Side-chain substitutions in a nanobody directed at a DUF3173 protein

The target is a DUF3173 domain-containing protein from Lactobacillales, with the sequence: MRTATYKDLMNLGFPEHTSRDIIREAKKIAVKKFEEARKVDHNAVQLSKSPFDNRRLGIAPAEIVEQLIGIPLSK

The starting nanobody, numbered sequentially along its chain, is: QVQLVETGGGLVQPGGSLRLSCAASGFTFSRAAFGWARQVPGKGLEWVSYIFNTGFTTYQSSVKGRFTISRDNAKSTVYLQMNSLKPEDTAVYYCARLVARRGSDSGPGGLSYWGQGTQVTVSS

The two are predicted to dock like this:
């Protein structure tokens, strides 16, 4: 799975604060999707929480970031 | 082929409100992200707000709480509601589409495909 950090967004020209806000929102979306998948898929490996629920990592799924901003991160 | 047309600028007193509109055509509006930027007299071009295709919004700190960006996919239109206007908000406001481009041809925050701009003047 491709990932993104706030630096990837700054490289597109976004200010640092905006870049960090985008990553934070994408992480929230990723955590929500992970929790919803656990409720539906009884055969999934049961984790106690999403790997994106770690505040220290500062990473988000690149696909979610791309969906959030409407532009691709990779070229 | 991409077109963005800003309207709604004008002269307003401090504390007043204006609503800018940006009519878009030439692409699939609902899949695009947009921003507003402004050219303040004597200063460079600066971003104001973004709205993404999910409806997520961000704001420059100087306008947060006073300005609200929104979109109406049915009308292919982006709005900027500006409340509690201050003289320092005086600028030409541009609507722009976000594009994944790097370099000098993109405006702040990856903004591209600019409209003609609309003048906002806040003066007593």
């Amino acid at each position: 799975m491709r990932t993104a950090t706030y630096k990837d967004l700054m490289n597109l020209g976004f200010p640092e604060h905006t870049s960090r806000d985008i990553i934070r929102e994408a992480k929230k979306i990723a955590v929500k999707k992970f929790e919803e998948a656990r409720k539906v898929d009884h055969n999934a490996v049961q984790l106690s929480k999403s790997p994106f629920d770690n505040r220290r990592l500062g990473i988000a799924p690149a696909e979610i970031v791309e969906q959030l901003i409407g532009i691709p991160l990779s070229k | 082929q991409v077109q963005l047309v800003e309207t709604g600028g004008g002269l307003v007193q401090p504390g007043g409100s204006l609503r800018l509109s940006c009519a878009a055509s030439g692409f699939t509006f609902s899949r695009a992200a947009f921003g507003w930027a402004r050219q303040v007299p004597g200063k460079g071009l600066e971003w104001v707000s973004y709205i993404f295709n999910t409806g997520f919004t961000t704001y420059q700190s100087s306008v947060k709480g006073r300005f609200t960006i929104s979109r109406d996919n049915a009308k292919s239109t982006v709005y900027l509601q500006m409340n509690s206007l201050k003289p320092e908000d005086t600028a030409v406001y541009y609507c722009a589409r976000l594009v994944a481009r790097r370099g000098s041809d993109s405006g702040p925050g990856g903004l591209s495909y600019w409209g003609q701009g609309t003048q906002v003047t806040v003066s007593s």

Every structure described here, like every gain or loss, is computed rather than measured.

The first trial introduces A33Y in CDR1 and N53H in CDR2, and the predicted verdict is a loss. Originally, binder A33 only grazes target I69, while binder N53 lies at the edge of target Q67, L68 and G70. With rings at both positions, the nanobody cannot be placed reliably, perhaps because there is too little room for them. The starting design remains the template, meaning the best design so far, on which each trial is built.

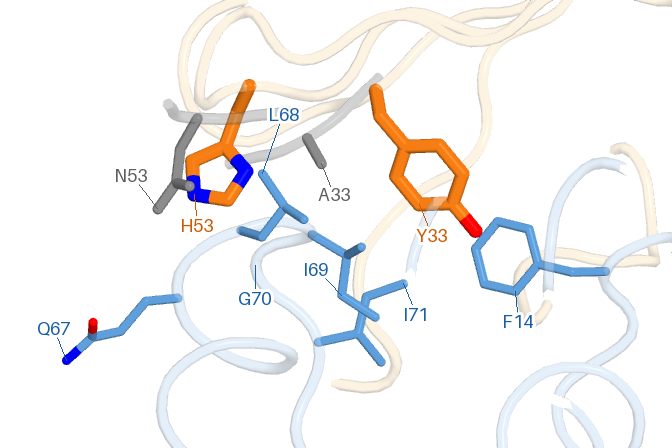
N53H and A33Y near target Q67, L68, I69 and G70, with old side chains in gray, new ones in orange and target residues in blue. Only one of the repeated predictions is pictured each time, with dashes for its possible hydrogen bonds; the text goes by what most predictions agree on, which may be fewer bonds.

In the second trial, our model suggests that Y50F, A100F and P108L together greatly enhance recognition of the target. Binder F50, a tyrosine without its hydroxyl, keeps the contacts with target F14 and T18 and adds P15. In CDR3, where A100 rested on target P72, the larger F100 reaches target L12, F14 and I71, while binder L108 makes only glancing contact. Elsewhere, binder F52 trades target L68 for I71, binder T54 gains a hydrogen bond to the backbone of target L68, and binder L98 leaves target F14. Fuller burial of this nonpolar surface plausibly explains the gain, and all three substitutions enter the template.

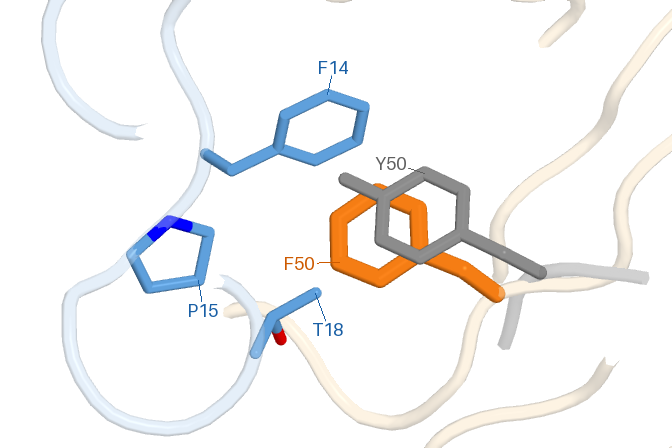
Y50F beside target F14, P15 and T18.

Against the template, T58E and R102W in the third trial are predicted to leave a far poorer binder. Binder T58 had rested against target T18, and binder R102 had skimmed target P72, S74 and K75. The variant has no dependable placement, so the cost of a new charge at 58 cannot be separated from that of a bulky indole at 102. Neither is kept.

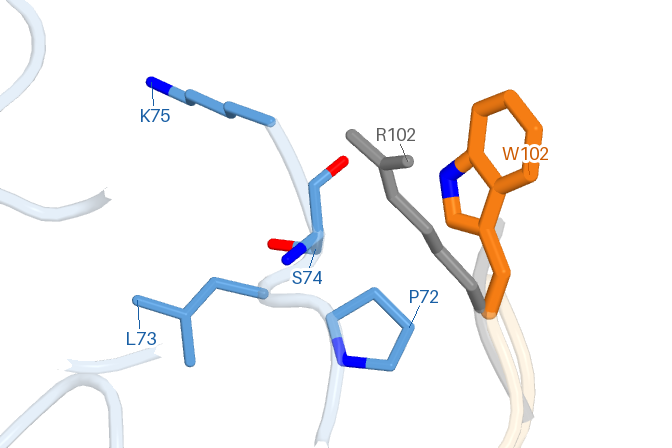
R102W, overlaid on the template's pose, with target P72, L73, S74 and K75.

The fourth trial, F56V with L108V, likely makes the modelled binding much looser than the template's. The ring of binder F56 spans target I22, E25 and L68, whereas binder L108 only brushes target L12 and G13. Valine is hydrophobic too, but may be too short to cover the same surface. No convincing complex forms to test this idea, and the template stands.

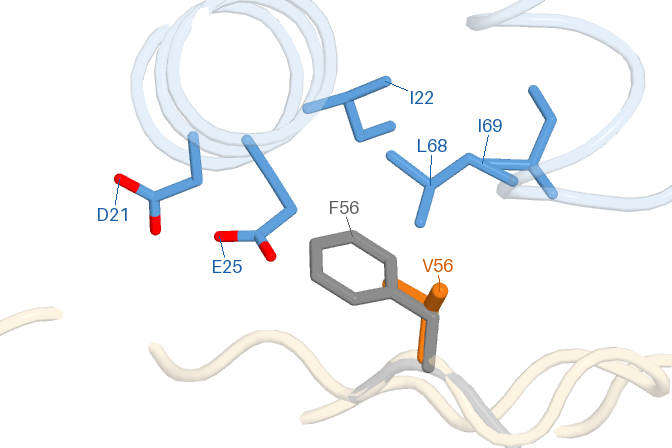
F56V, superimposed on the template's pose, with target I22, E25, L68 and I69.

The fifth trial combines F52M, F56V and F100M, and the computed verdict is a large loss. The three binder phenylalanines cover much of the target's hydrophobic surface, including F14, I22, L68, I69 and I71. Without them the binding orientation becomes uncertain, suggesting that flexible or short side chains do not collectively replace broad, rigid rings. The set is discarded.

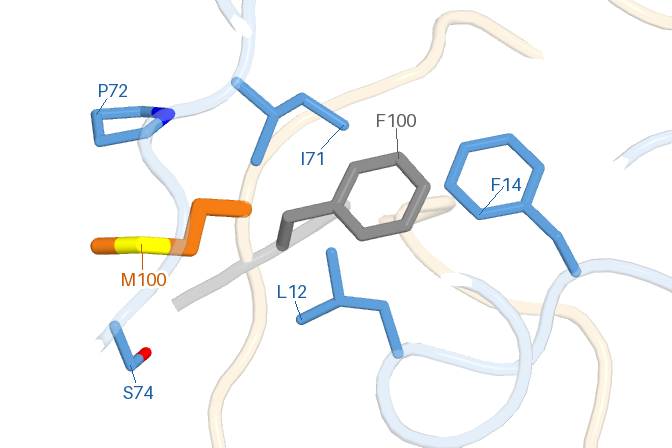
F100M among target L12, F14, I71 and P72.

For the sixth trial, our model suggests that F50Y, F100M and R102K hinder recognition of the target. Binder Y50 meets the same residues as phenylalanine did. Binder M100 keeps target L12 and I71 but exchanges F14 for P72, and binder K102 loses the arginine's faint contacts. Uncovering target F14 is a reasonable explanation, although the restored hydroxyl or the lysine may contribute. The template is unchanged.

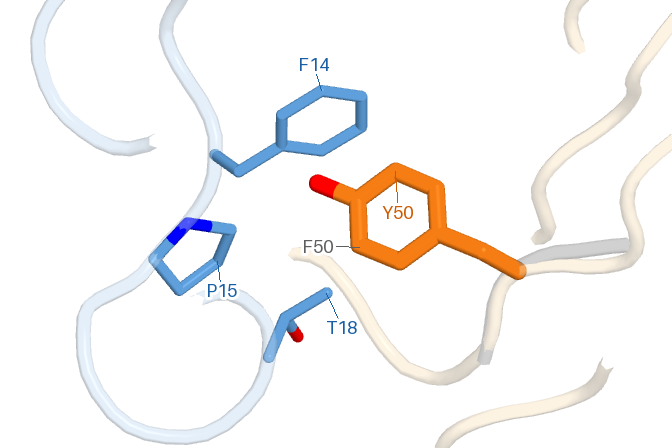
F50Y against target F14, P15 and T18.

Against the template, F52I, T58M and G110I in the seventh trial are expected to give a much poorer binder. Binder F52 had nestled among target F14, I22, I69 and I71, binder T58 lay on target T18, and binder G110 had no lasting partner. The variant finds no trustworthy orientation and is dropped. Loss of the ring, crowding at 58 or a restricted CDR3 backbone could each be responsible.

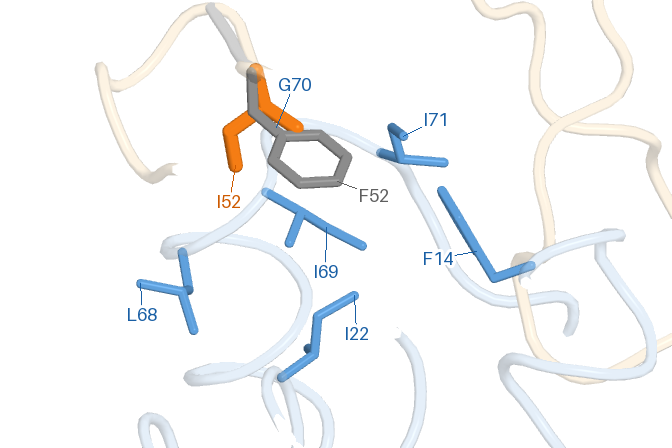
F52I, laid onto the template's pose, amid target F14, I22, I69 and I71.

The eighth trial, A33S with R102Y and D105S, likely makes the nanobody a tighter binder than the template in the model. Where arginine merely skimmed the surface, binder Y102 lies against target L12, P72, L73 and S74 and forms a hydrogen bond to the P72 backbone. Tyrosine suits such a loop, offering a flat face to proline and leucine along with the capacity for hydrogen bonding. Binder S33 only grazes target I69, and position 105 makes no stable contact before or after. Y102 is thus the most visible candidate, though its effect is not isolated, and all three substitutions are carried forward.

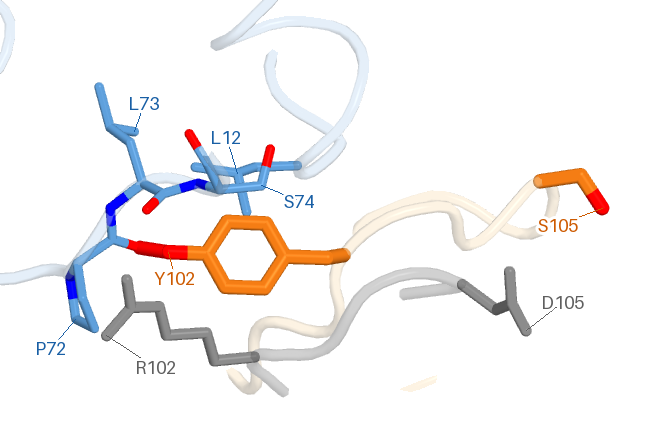
R102Y and D105S, with the previous binder overlaid on the new pose, near target L12, P72, L73 and S74.

The ninth trial pairs F50Y with S104F, for a predicted verdict of a large loss. In the template, binder F50 covers target F14, P15 and T18, and binder S104 lightly touches target N11. The variant cannot be positioned with confidence and is set aside. Since earlier designs found a pose with Y50, the bulky ring at 104 is a suspect, alone or in combination.

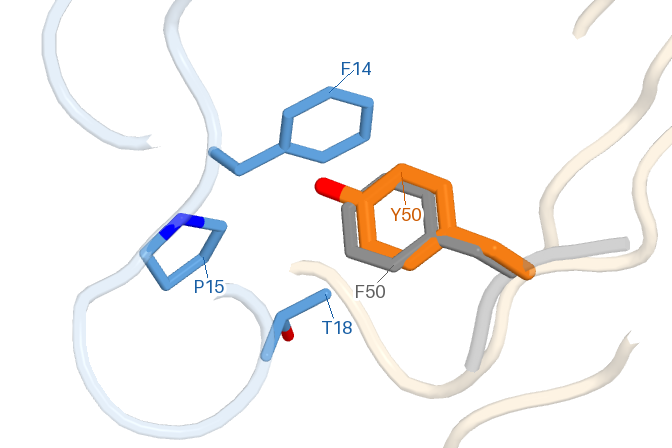
F50Y with the neighbouring target residues F14, P15 and T18.

In the tenth trial, our model suggests that F52Y, R101I and Y102I severely hinder recognition. They add a hydroxyl among the target's nonpolar F14, I22, I69 and I71, remove a charge near target N11, and take away the ring lying along the target's P72 loop. No reliable complex emerges to show which matters most, and the template is retained.

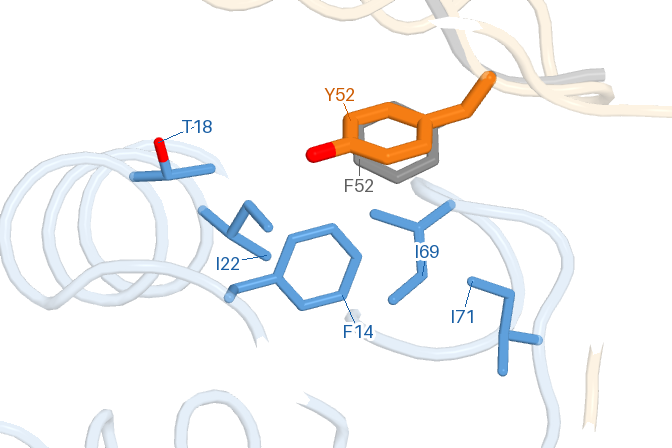
F52Y, overlaid on the template's pose, with target F14, T18, I22, I69 and I71.

Against the template, G110S and L111N in the eleventh trial are predicted to yield a better binder. Neither CDR3 position has a persistent target contact before or after, so their contacts do not explain the gain. An indirect effect on the loop's shape or its exposure to water is possible. Both substitutions join the template.

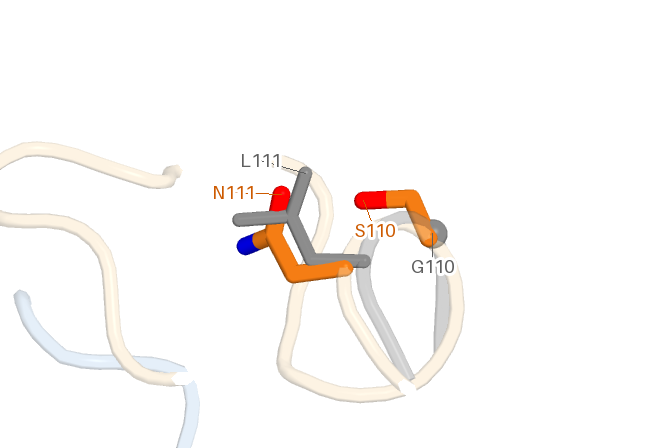
G110S and L111N in the binder, with no target residue close enough to be drawn.

The twelfth trial, comprising F52L, Y59T and R101Y, likely makes computed binding far looser than the template's. Binder F52 now sits against target F14, I69 and I71. The other two positions are peripheral, with binder Y59 near target H17 and D21 and binder R101 near target N11 and L12. Leucine preserves hydrophobicity at 52, so ring shape may matter, but the variant's placement is too uncertain to confirm this. It is not retained.

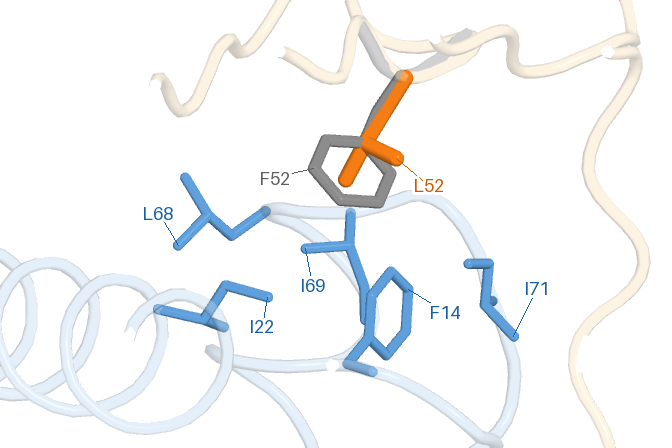
F52L, superimposed on the template's pose, among target F14, I22, L68, I69 and I71.

The thirteenth trial tests F52Y and G103D, and the computed verdict is a large loss. Binder Y52 keeps the phenylalanine's partners, target F14, I69 and I71. However, the backbone hydrogen bond from binder G103 to target N11 gives way to a faint contact, and neighbouring binder Y102 loses its bond to the backbone of target P72. Aspartate may distort a turn that glycine accommodates easily, while burying a hydroxyl at 52 could carry its own cost. The template stays.

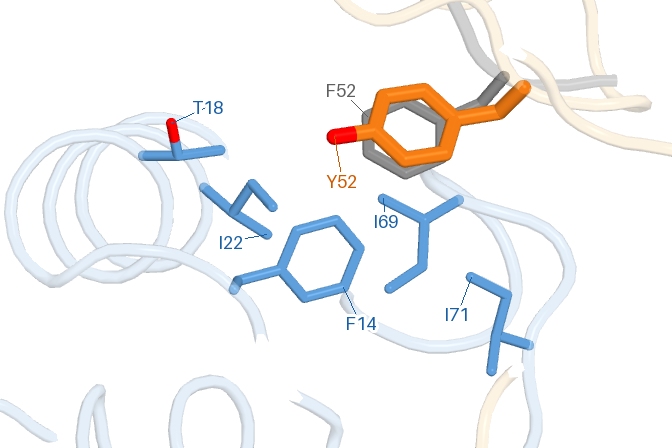
F52Y surrounded by target F14, T18, I22, I69 and I71.

For the fourteenth trial, our model suggests that F50Y, F100A and L108P, which restore the starting residues, strongly hinder recognition. Position 50 keeps its partners, but binder A100 loses target F14 and retains only I71. In this template, binder L108 lies against target G13 and F14 and shares a backbone hydrogen bond with G13. Proline, which constrains the backbone and lacks an amide hydrogen, makes only slight contact there. Binder F52, T54 and Y102 also lose target I71, I69 and L12, respectively, implying that the replaced residues help seat the wider interface. The reversal is rejected.

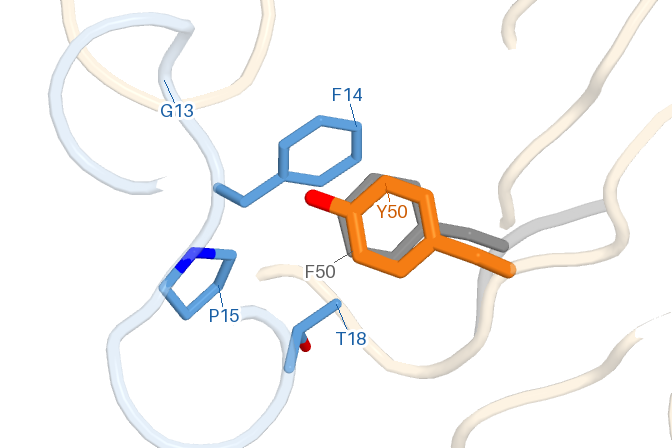
F50Y alongside target G13, F14, P15 and T18.

Against the template, T54V, R101N and Y102I in the fifteenth trial are predicted to leave a much poorer binder. Valine resembles threonine in shape but has no hydroxyl, and binder V54 loses both the hydrogen bond to target L68 and the contact with I69. Binder I102 still meets target P72, S74 and K75, but gives up L12, L73 and the hydrogen bonds to the P72 and S74 backbone. Binder N101 has no stable partner, and binder F52 slips from target I71. Lost polar anchoring and thinner packing probably both contribute, and nothing is carried forward.

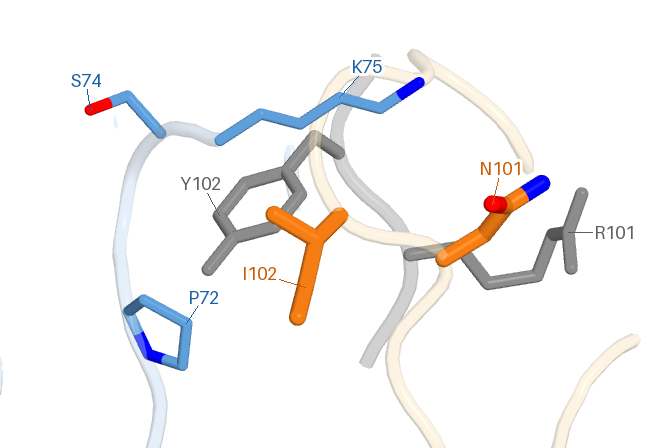
Y102I and R101N, with the previous binder laid onto the new pose, beside target P72, S74 and K75.

The sixteenth trial, F52Y with T58Y and Y102Q, likely makes modelled binding much looser than the template's. It adds a hydroxyl at the nonpolar contact of binder F52, enlarges the side chain facing target T18, and replaces the ring on the target's P72 loop. Glutamine can form hydrogen bonds but offers little flat surface for packing. Without a credible pose these remain possible causes only, and the template is kept.

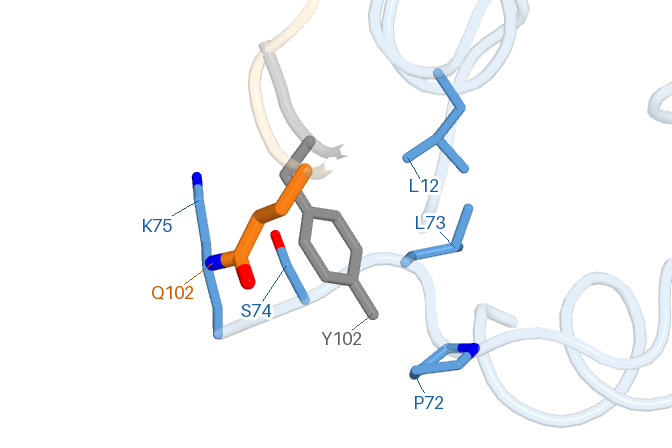
Y102Q with target L12, P72, L73, S74 and K75.

The seventeenth trial brings together F52I, G103P and G107H, and the predicted verdict is a large loss. The binder gives up the ring facing target F14, I69 and I71, the glycine bonded to target N11, and another glycine bordering target G13. Proline and histidine may keep CDR3 from approaching closely, although no well-defined complex is available to show it. The variant is dropped.

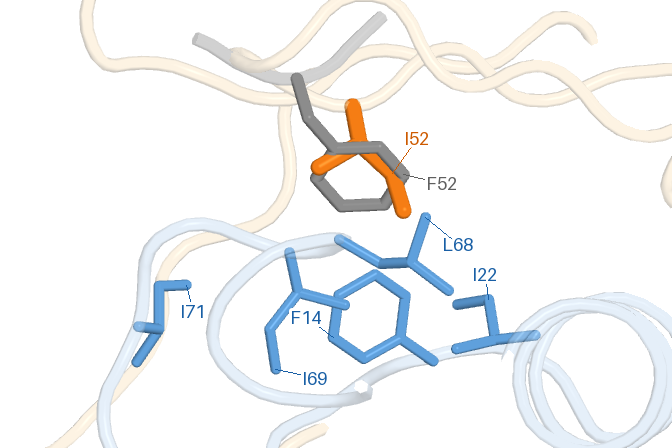
F52I near target F14, I22, L68, I69 and I71.

The best design overall is the template established in the eleventh trial, carrying A33S, Y50F, A100F, R102Y, D105S, P108L, G110S and L111N. It is predicted to be a far better binder than the starting nanobody, with moderate confidence in the modelled interface.

Its sequence is: QVQLVETGGGLVQPGGSLRLSCAASGFTFSRASFGWARQVPGKGLEWVSFIFNTGFTTYQSSVKGRFTISRDNAKSTVYLQMNSLKPEDTAVYYCARLVFRYGSSSGLGSNSYWGQGTQVTVSS

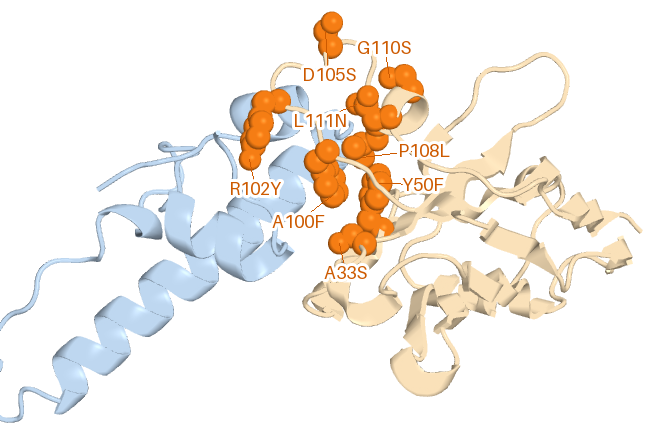
The whole final complex, with the target in pale blue, the binder in pale orange and side chains that differ from the start as orange spheres.

The predictions favor a binder that covers the target's hydrophobic surface with phenylalanines. Binder F50, F52 and F100 gather around target F14, the latter two also reaching target I71, while binder F56 covers target E25, L68 and I69. At the margins, binder W47 rests on target P15, the small binder T58 meets target T18, and binder K64 forms a salt bridge with target D21, although no trial tests W47 or K64.

Around this core, the predictions favor hydrogen bonds to the target's backbone. Threonine at binder position 54 bonds to target L68, and tyrosine at 102 combines broad packing with bonds to target P72 and S74. The binder's own backbone supplies others, from the small G103 and S104 to target N11 and from L108 to target G13. The polar pair S110 and N111 in the binder is also favored, despite having no steady target contact.

The changes to avoid, by these predictions, are aliphatic replacements for the rings at binder positions 52, 56, 100 and 102, tyrosine at 50 or 52, loss of the hydroxyl at 54, larger side chains at 58, 103 or 104, and proline at 108. Because every trial changes several residues at once, each preference is an inference, best supported where it recurs across different combinations, as it does for phenylalanine at 52.